User: The target's sequence is: MIYFTFIFVLFLFQYERIQIYGAEIKCASCASEGLKVNWAATTLSYPKNSTSFFDSSCNDAVNVNKVINCQSPCFSMAVNLESEPEPYIVRGCMSDFFDSPTISEIALKISNGTEYCLGSLEDTPKKNTFETNCEKPTPIDSNTCYKCNKLYGDGKCKPNKESVCTGNYCVKVTGHYGDAKFEERRCSNINPYLKNTCVETETQFPLSLAQSVTGDEIIKSTVCYCDGNLCNSTASRFVSITTFFFTIIFIIYQ
The starting minibinder's sequence is: MKIKYLIIAIKDGSFYFSSVEIEDSEESLEKLREELREKKKEYGFDSVIKINKNEENGKPTSIEEI

Computed backbone of the complex, before any changes:
């Protein structure tokens, strides 16, 4: 009796481990070559294994050269840059780029055999191929956002209502390189994290020169997304909360 | 002797960071400037900035826009 119970518990534990690891699926693993030096536009962390990842075949979902085993949903993302006539594409395994809470939220919404698709796929040359098996986020209206950047001094760019752009989401990025601070505000047509949130990302800019390169700098930054006109401000939540409490206290004790 | 430079590129309001280490000579520095001009054009950067930092306090000792 005790041996059967022990064997049964071990057998159940083994089955639970098998269920946790589930069946692997195949995902494209690539990005447009232009993203190799423009990766910060994605607001994703830089891919750890970048060999053969940046490839022009990524622009066409049907002819992607690199496919990997994945234990999370697949995703595809179209990234628009103002200076580029066509969007850049990222395809991959969500577990390589997103945290577990984000993956879990998407996995609840997505059917087996579908991928999560981000950005304006209508502007890609292969949109019909790209849309065949996609779950998309709910569309939102356009917003006006602050647009600025600052590298030197205190590394903070002040929002200015005369310096704005139009996009579906507003973005604020803050980060450090050593003791130097940088900050930027911009528009984006995508929010890969689904909701108003801040995430920490690691990015780099591989620059191939004829002279030796000591390494690509890995820069940690905080990326914040919001959806609302001018929502990427510097307004302090503590200042707003304090003002609200004083106002309420004043009204109460009148 | 080698000198390390921080390279900052700006495109569409976003920052891109890299570094390079070269020999401490005017010849190597001018070659670096030429390569950075070529990469700026090739990748369509709005700006490329070369920074040498004082390692003792992390403050920049030279800042040059390419």
């Amino acid at each position: 009796m005790i041996y059967f119970t022990f064997i049964f518990v071990l057998f159940l534990f083994q089955y639970e481990r098998i269920q946790i690891y589930g069946a692997e699926i195949k995902c494209a693993s690539c990005a447009s070559e232009g993203l190799k030096v423009n990766w910060a536009a994605t607001t994703l962390s830089y891919p750890k294994n970048s060999t053969s990842f940046f490839d022009s075949s990524c622009n066409d979902a049907v002819n992607v050269n690199k496919v990997i085993n994945c234990q999370s949903p697949c995703f595809s993302m179209a990234v628009n840059l103002e200076s580029e006539p066509e969007p850049y594409i990222v395809r991959g395994c969500m577990s390589d780029f997103f945290d577990s809470p984000t993956i879990s939220e998407i996995a609840l919404k997505i059917s087996n055999g579908t991928e999560y698709c981000l950005g304006s796929l209508e502007d890609t040359p292969k949109k019909n191929t790209f849309e065949t098996n996609c779950e998309k986020p709910t569309p939102i209206d356009s917003n006006t956002c602050y647009k600025c950047n600052k590298l030197y001094g205190d590394g903070k760019c002040k929002p200015n209502k005369e310096s704005v752009c139009t996009g579906n989401y507003c973005v604020k990025v803050t980060g450090h390189y050593g003791d130097a601070k940088f900050e930027e505000r911009r528009c984006s047509n995508i929010n890969p994290y689904l909701k108003n949130t801040c995430v920490e990302t690691e990015t780099q800019f591989p620059l191939s020169l004829a002279q030796s390169v000591t390494g690509d700098e890995i820069i940690k930054s905080t990326v914040c997304y919001c959806d609302g006109n001018l929502c990427n401000s510097t307004a302090s939540r503590f200042v707003s909360i304090t003002t609200f409490f004083f106002t309420i206290i004043f009204i109460i004790y009148q | 002797m080698k000198i390390k430079y921080l390279i900052i590129a700006i495109k569409d309001g976003s920052f891109y960071f890299s570094s390079v280490e070269i020999e401490d000579s005017e010849e190597s520095l001018e070659k670096l400037r030429e390569e950075l001009r070529e990469k700026k054009k090739e990748y369509g950067f709005d700006s490329v900035i070369k920074i040498n930092k004082n390692e003792e306090n992390g403050k920049p000792t030279s800042i040059e826009e390419i």
Where do they meet?

Expert: The target is a Caenorhabditis elegans ly-6-related family-containing protein from Strongyloididae. The binder's second strand runs along target F205, reaching target V37 to A40 on one side and L151, Y177 and F182 on the other. The binder's helix meets target L207 to Q211. All structures and binding outcomes here are computed, not measured.

User: What does F17V/F45D do to the binder?

Expert: Predicted affinity decreases, and the variant has no reliable pose. F17 originally lies against target L151, Y177, F182 and I219, and F45 against target F205. Shrinking one ring and swapping the other for a charge probably weakens hydrophobic packing. The starting design stays.

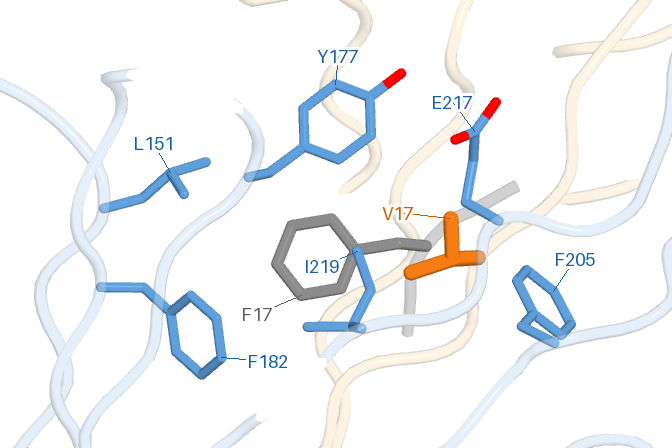
F17V, overlaid on the earlier pose near target Y177, F182 and I219, with the old side chain gray, the new one orange and target residues blue. Dashes in these pictures mark polar contacts in a single prediction; the text follows the consensus of the predictions, so the two can differ.

User: And E35D/K53A?

Expert: Predicted affinity probably decreases, so neither mutation is kept. E35 hydrogen-bonds to target Q211 and the A210 backbone, while K53 only grazes the target. The shorter aspartate may not reach those partners, but the pose is too uncertain to tell.

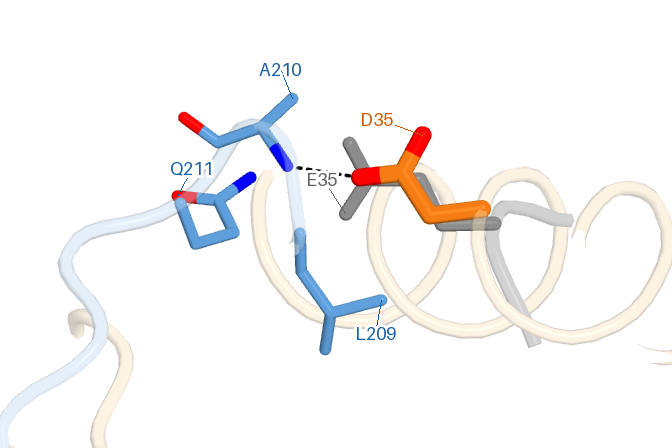
E35D beside target L209, A210 and Q211.

User: What about S14I/Y16N?

Expert: Predicted affinity increases sharply, making this the best design so far. S14 hydrogen-bonds to target E184 and R186, whereas isoleucine packs against target A40, A41 and R186. N16 trades tyrosine's broad packing for hydrogen bonds to target N38 and the A40 backbone. A nonpolar side chain beside a compact polar one seems to suit this patch, though their contributions can't be separated.

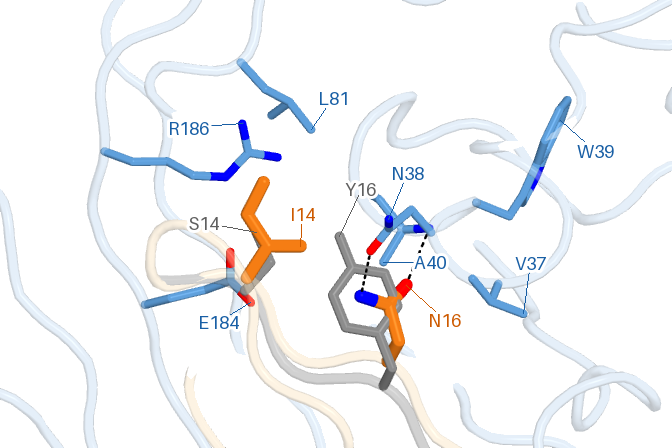
S14I and Y16N near target N38, A40, E184 and R186.

User: Building on that, D12Y/L36Q?

Expert: There is a large decrease in predicted affinity. D12 hydrogen-bonds to target S83 and the E82 and S83 backbone. Tyrosine packs along that loop and bonds to target E84 instead, while Q36 reaches the target L209 backbone. Losing aspartate's bonds may outweigh relieving its repulsion with target E82. Both mutations are dropped.

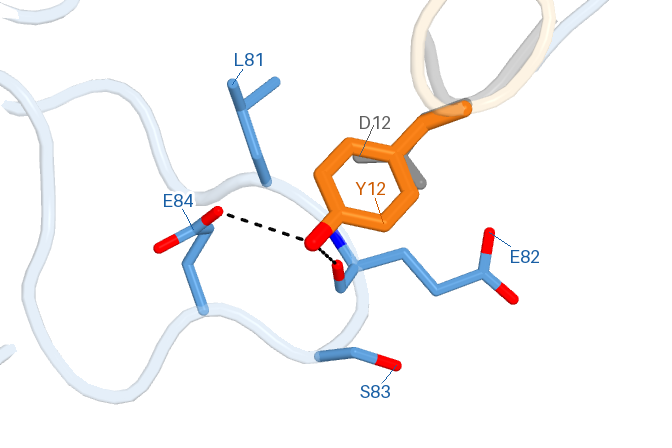
D12Y beside target L81, E82, S83 and E84.

User: How does I14S/N16Q fare?

Expert: Predicted affinity decreases steeply. Serine only brushes the target patch that isoleucine covers. The longer glutamine still bonds to target N38 but misses the A40 backbone, and binder F15 loses its backbone bond to target E184, suggesting a shifted strand. I14 and N16 stay.

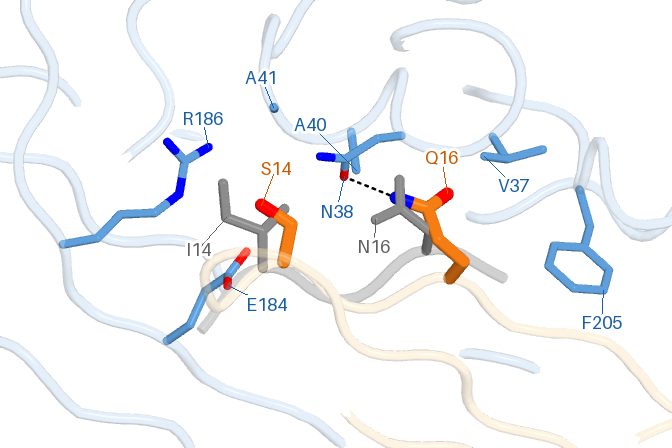
I14S and N16Q near target N38, A40, A41 and R186.

User: What happens with I14D/F15L/F17L/K39R?

Expert: A large decrease in predicted affinity rules it out, and no dependable pose emerges. It removes the F15 ring from target N149 to L151 and the F17 ring from target Y177 and I219, both of which also touch F182. It puts an acid near target E184 and alters the contact with target L209 too, so several causes are plausible.

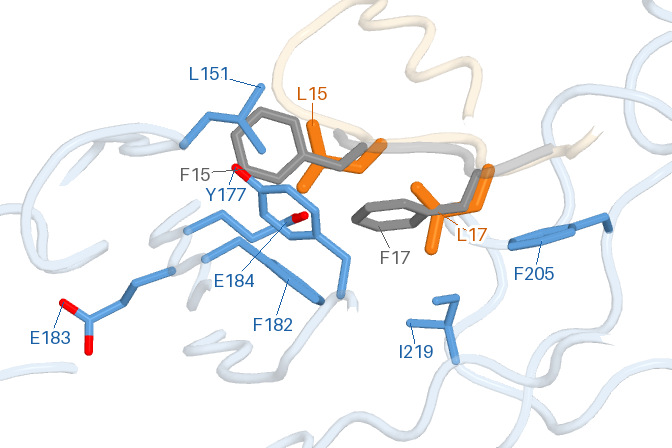
F15L and F17L, overlaid on the earlier pose near target L151, Y177 and F182.

User: And I14D/N16Y/S18Y/F45Y?

Expert: Here too predicted affinity decreases greatly, with no trustworthy pose. Aspartate replaces I14's nonpolar packing, and tyrosines at 16, 18 and 45 may crowd the area around target V37 and F205. S14I/Y16N remains the best design so far.

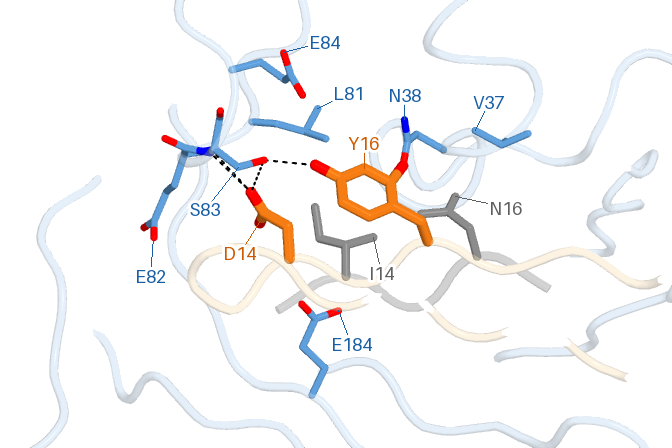
I14D and N16Y near target V37, N38 and E184.

User: What about I14A/I49Y/K50M/I51M?

Expert: Predicted affinity is essentially unchanged, so nothing carries forward. Alanine retains only the contact with target A40. Y49 moves from target Y152 to L151, M51 adds target A180 to its Y177 contact, and position 50 stays off the interface. Either position 14 tolerates a small nonpolar residue or the other mutations compensate.

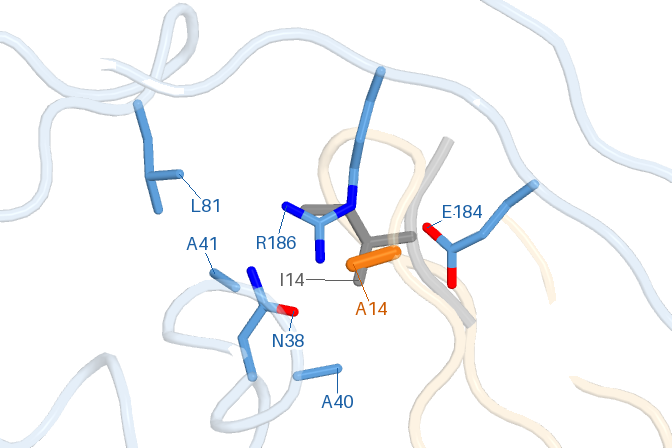
I14A near target A40, A41 and R186.

User: How about K11S/D12H/Y43Q/N57T?

Expert: Predicted affinity decreases markedly, and the variant is set aside. K11's salt bridge to target E84 gives way to a hydrogen bond with N38, and histidine lacks D12's bonds to target E82 and S83. Q43 still touches target V37, while the backbone bond to target D179 passes from binder position 57 to 58. A weaker hold on the acidic E82 to E84 loop is a plausible cause.

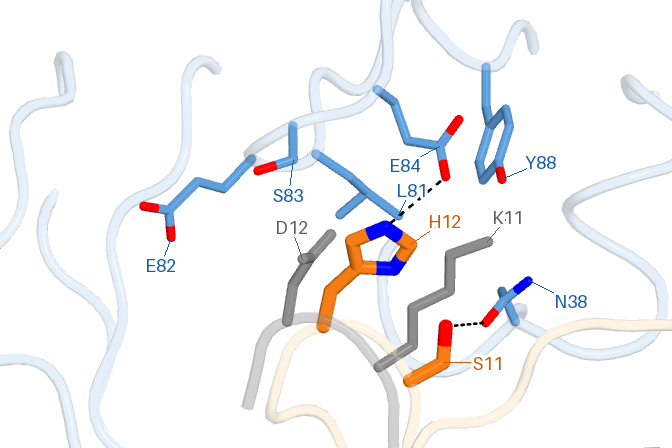
K11S and D12H near target N38, E82, S83 and E84.

User: What does I49Y do alone?

Expert: Predicted affinity holds about level. Isoleucine rests on target Y152 and tyrosine on target L151, apparently an even exchange of packing. I49 stays for now.

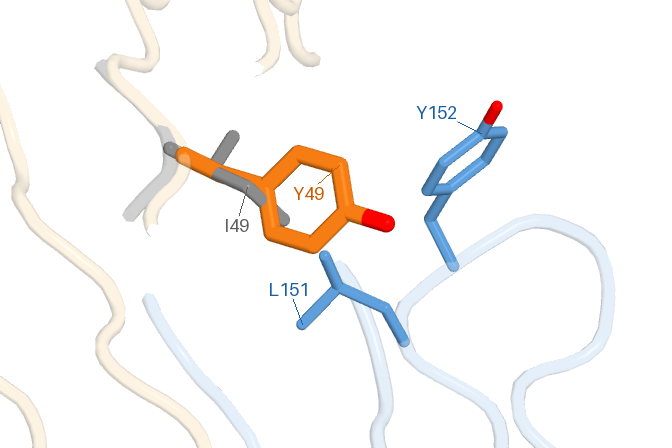
I49Y beside target L151 and Y152.

User: And I14Y/S18W/S19V/Y43H?

Expert: This one decreases predicted affinity and is discarded. Y14 adds target L81, W18 covers target V37, F205 and L209, V19 meets target E217, and H43 stays on target V37. However, binder F15 loses its backbone bond to target E184, so the extra bulk may displace the strand.

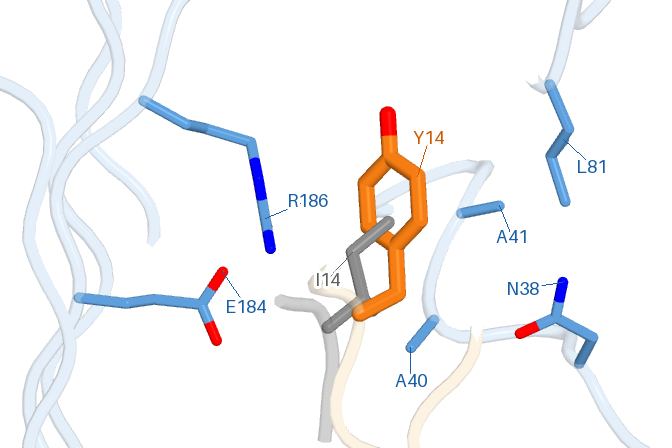
I14Y near target A40, A41, L81 and R186.

User: What about A9F?

Expert: Predicted affinity increases, and A9F joins the best design so far. Alanine makes no lasting target contact, whereas phenylalanine reaches target F205 and L207, probably filling a hydrophobic gap. Binder V20 also gains packing against target L207, and binder S19 bonds to the target E217 backbone.

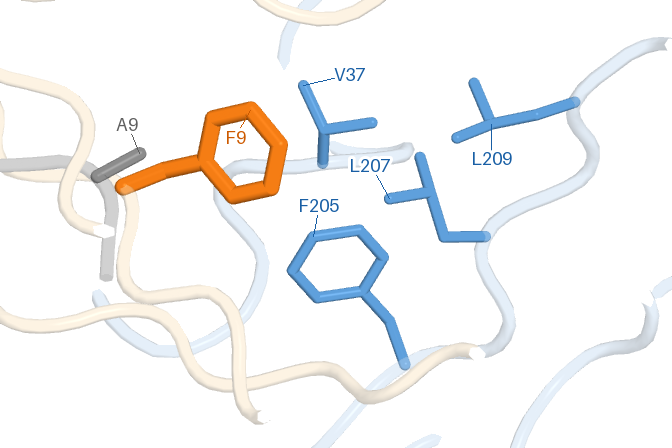
A9F beside target F205 and L207.

User: From there, S19V/P60V?

Expert: There is little change in predicted affinity, so neither is adopted. V19 keeps the backbone pairing with target G215 but swaps serine's side-chain hydrogen bonds for packing on target I219. V60 touches target A180 and, unlike proline, has a backbone NH available; its backbone now bonds to target D179. Gains and losses may cancel.

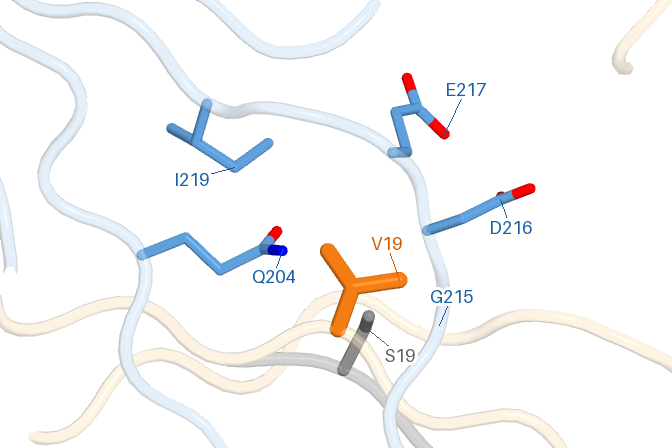
S19V near target G215, E217 and I219.

User: How does I8V/I49Y/G58K/P60V do?

Expert: An increase in predicted affinity makes it the best design so far, with all four mutations kept. V8 stays on target L151, joined by Y49. Where glycine and proline barely reach the target, K58 and V60 pack against target G178 and Y177 respectively, and both bond to target D179 through their backbones. A better-seated loop is a plausible explanation, but no single mutation can take the credit.

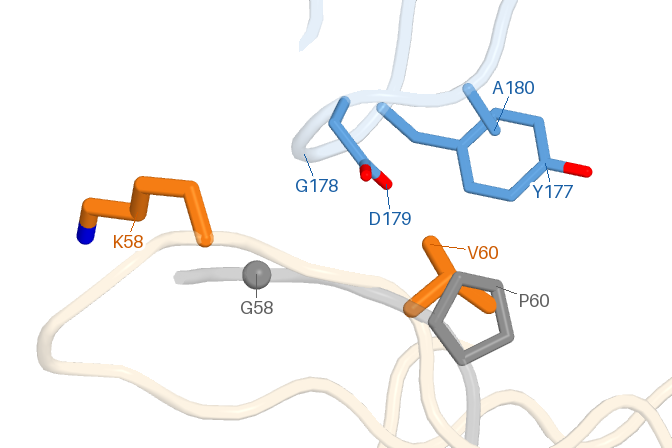
G58K and P60V near target Y177, G178 and D179.

User: What does F17L do by itself?

Expert: Predicted affinity decreases sharply, so F17 stays. Leucine keeps target F182, I219 and the backbone pairing with F205, and adds T203, but loses Y177. That contact also disappears in variants with unchanged predicted affinity, so the ring's overall size and flat shape probably matter more than any one partner.

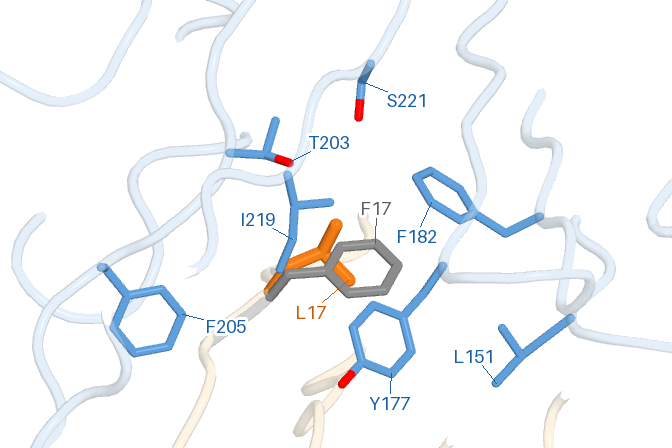
F17L among target Y177, F182, T203 and I219.

User: And F17Y/S18V/K59R/V60K?

Expert: The result is a decrease in predicted affinity, and none is retained. Y17 touches target Q204 instead of Y177, perhaps to accommodate its hydroxyl. V18 cannot make serine's hydrogen bonds to the target F205 and L207 backbone, and R59 and K60 largely lose hold of target D179. Any of these could contribute.

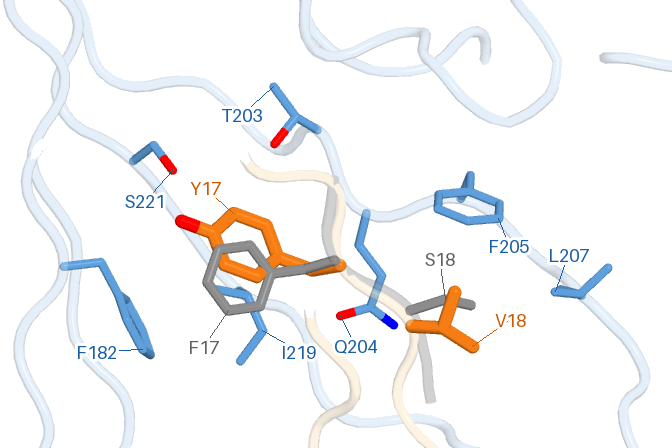
F17Y and S18V near target F182, Q204, F205 and L207.

User: What about F9L/I14E/V20A/F45M?

Expert: Predicted affinity decreases, leaving the best design so far in place. L9 and A20 both lose packing against target L207, while M45 stays on target V37. E14 forms a salt bridge with target R186 but sits near the like-charged E184. Thinner hydrophobic cover and that repulsion may outweigh the bridge.

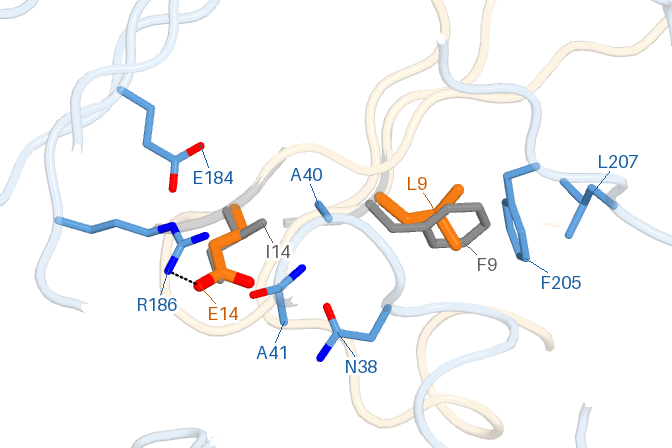
F9L and I14E near target E184, R186, F205 and L207.

User: And K2M/I14L/F17L/L36V?

Expert: Predicted affinity decreases greatly, and the variant is dropped. L14 keeps isoleucine's partners, and positions 2 and 36 have little target contact before or after. L17 again loses target Y177. Since F17L alone causes a large decrease, it is the likeliest cause here.

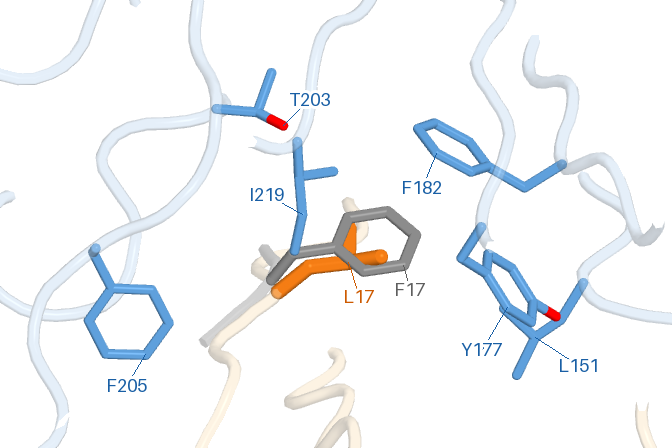
F17L near target Y177, F182 and I219.

User: Which design is best overall?

Expert: The one carrying I8V/A9F/S14I/Y16N/I49Y/G58K/P60V, with a confidently modelled interface and far higher predicted affinity than the start.
Its sequence is: MKIKYLIVFIKDGIFNFSSVEIEDSEESLEKLREELREKKKEYGFDSVYKINKNEENKKVTSIEEI

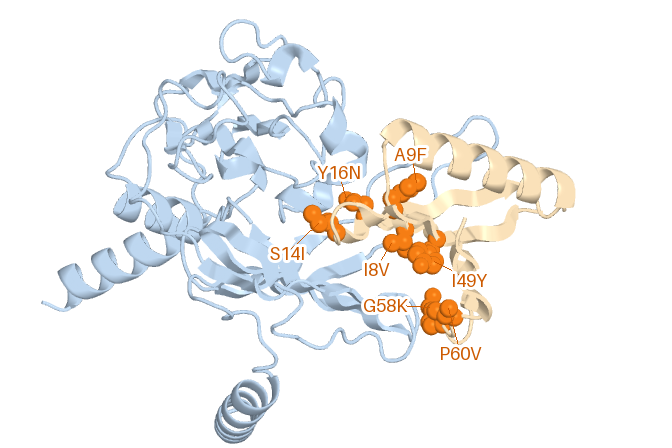
The final complex, with the target pale blue, the binder pale orange and side chains that differ from the start as orange spheres.

User: What does this target want from a binder?

Expert: The predictions favor a strand paired with the target backbone at F205 and G215, supported by aromatic packing. The clearest evidence is for phenylalanine at binder position 17, against target Y177, F182 and I219, and at position 9, against target F205 and L207. Binder F15 also sits on target L151 and F182, though it is never changed alone.

Evidence from combined mutations favors a modest nonpolar residue at binder position 14, by target A40 and A41, and asparagine at 16, by target N38. It also supports keeping binder K11 and D12 on the target's E82 to E84 loop, S18 bonded to the target backbone, and a loop at binder 58 to 60 whose backbone can bond to target D179. Binder position 49 accepts isoleucine or tyrosine.

The predictions argue most firmly against leucine at binder position 17 and, more tentatively, against acids at 14, replacing D12, or crowding 14, 16 and 18 with large rings. Added contacts do not reliably raise predicted affinity when they come at the cost of existing hydrogen bonds.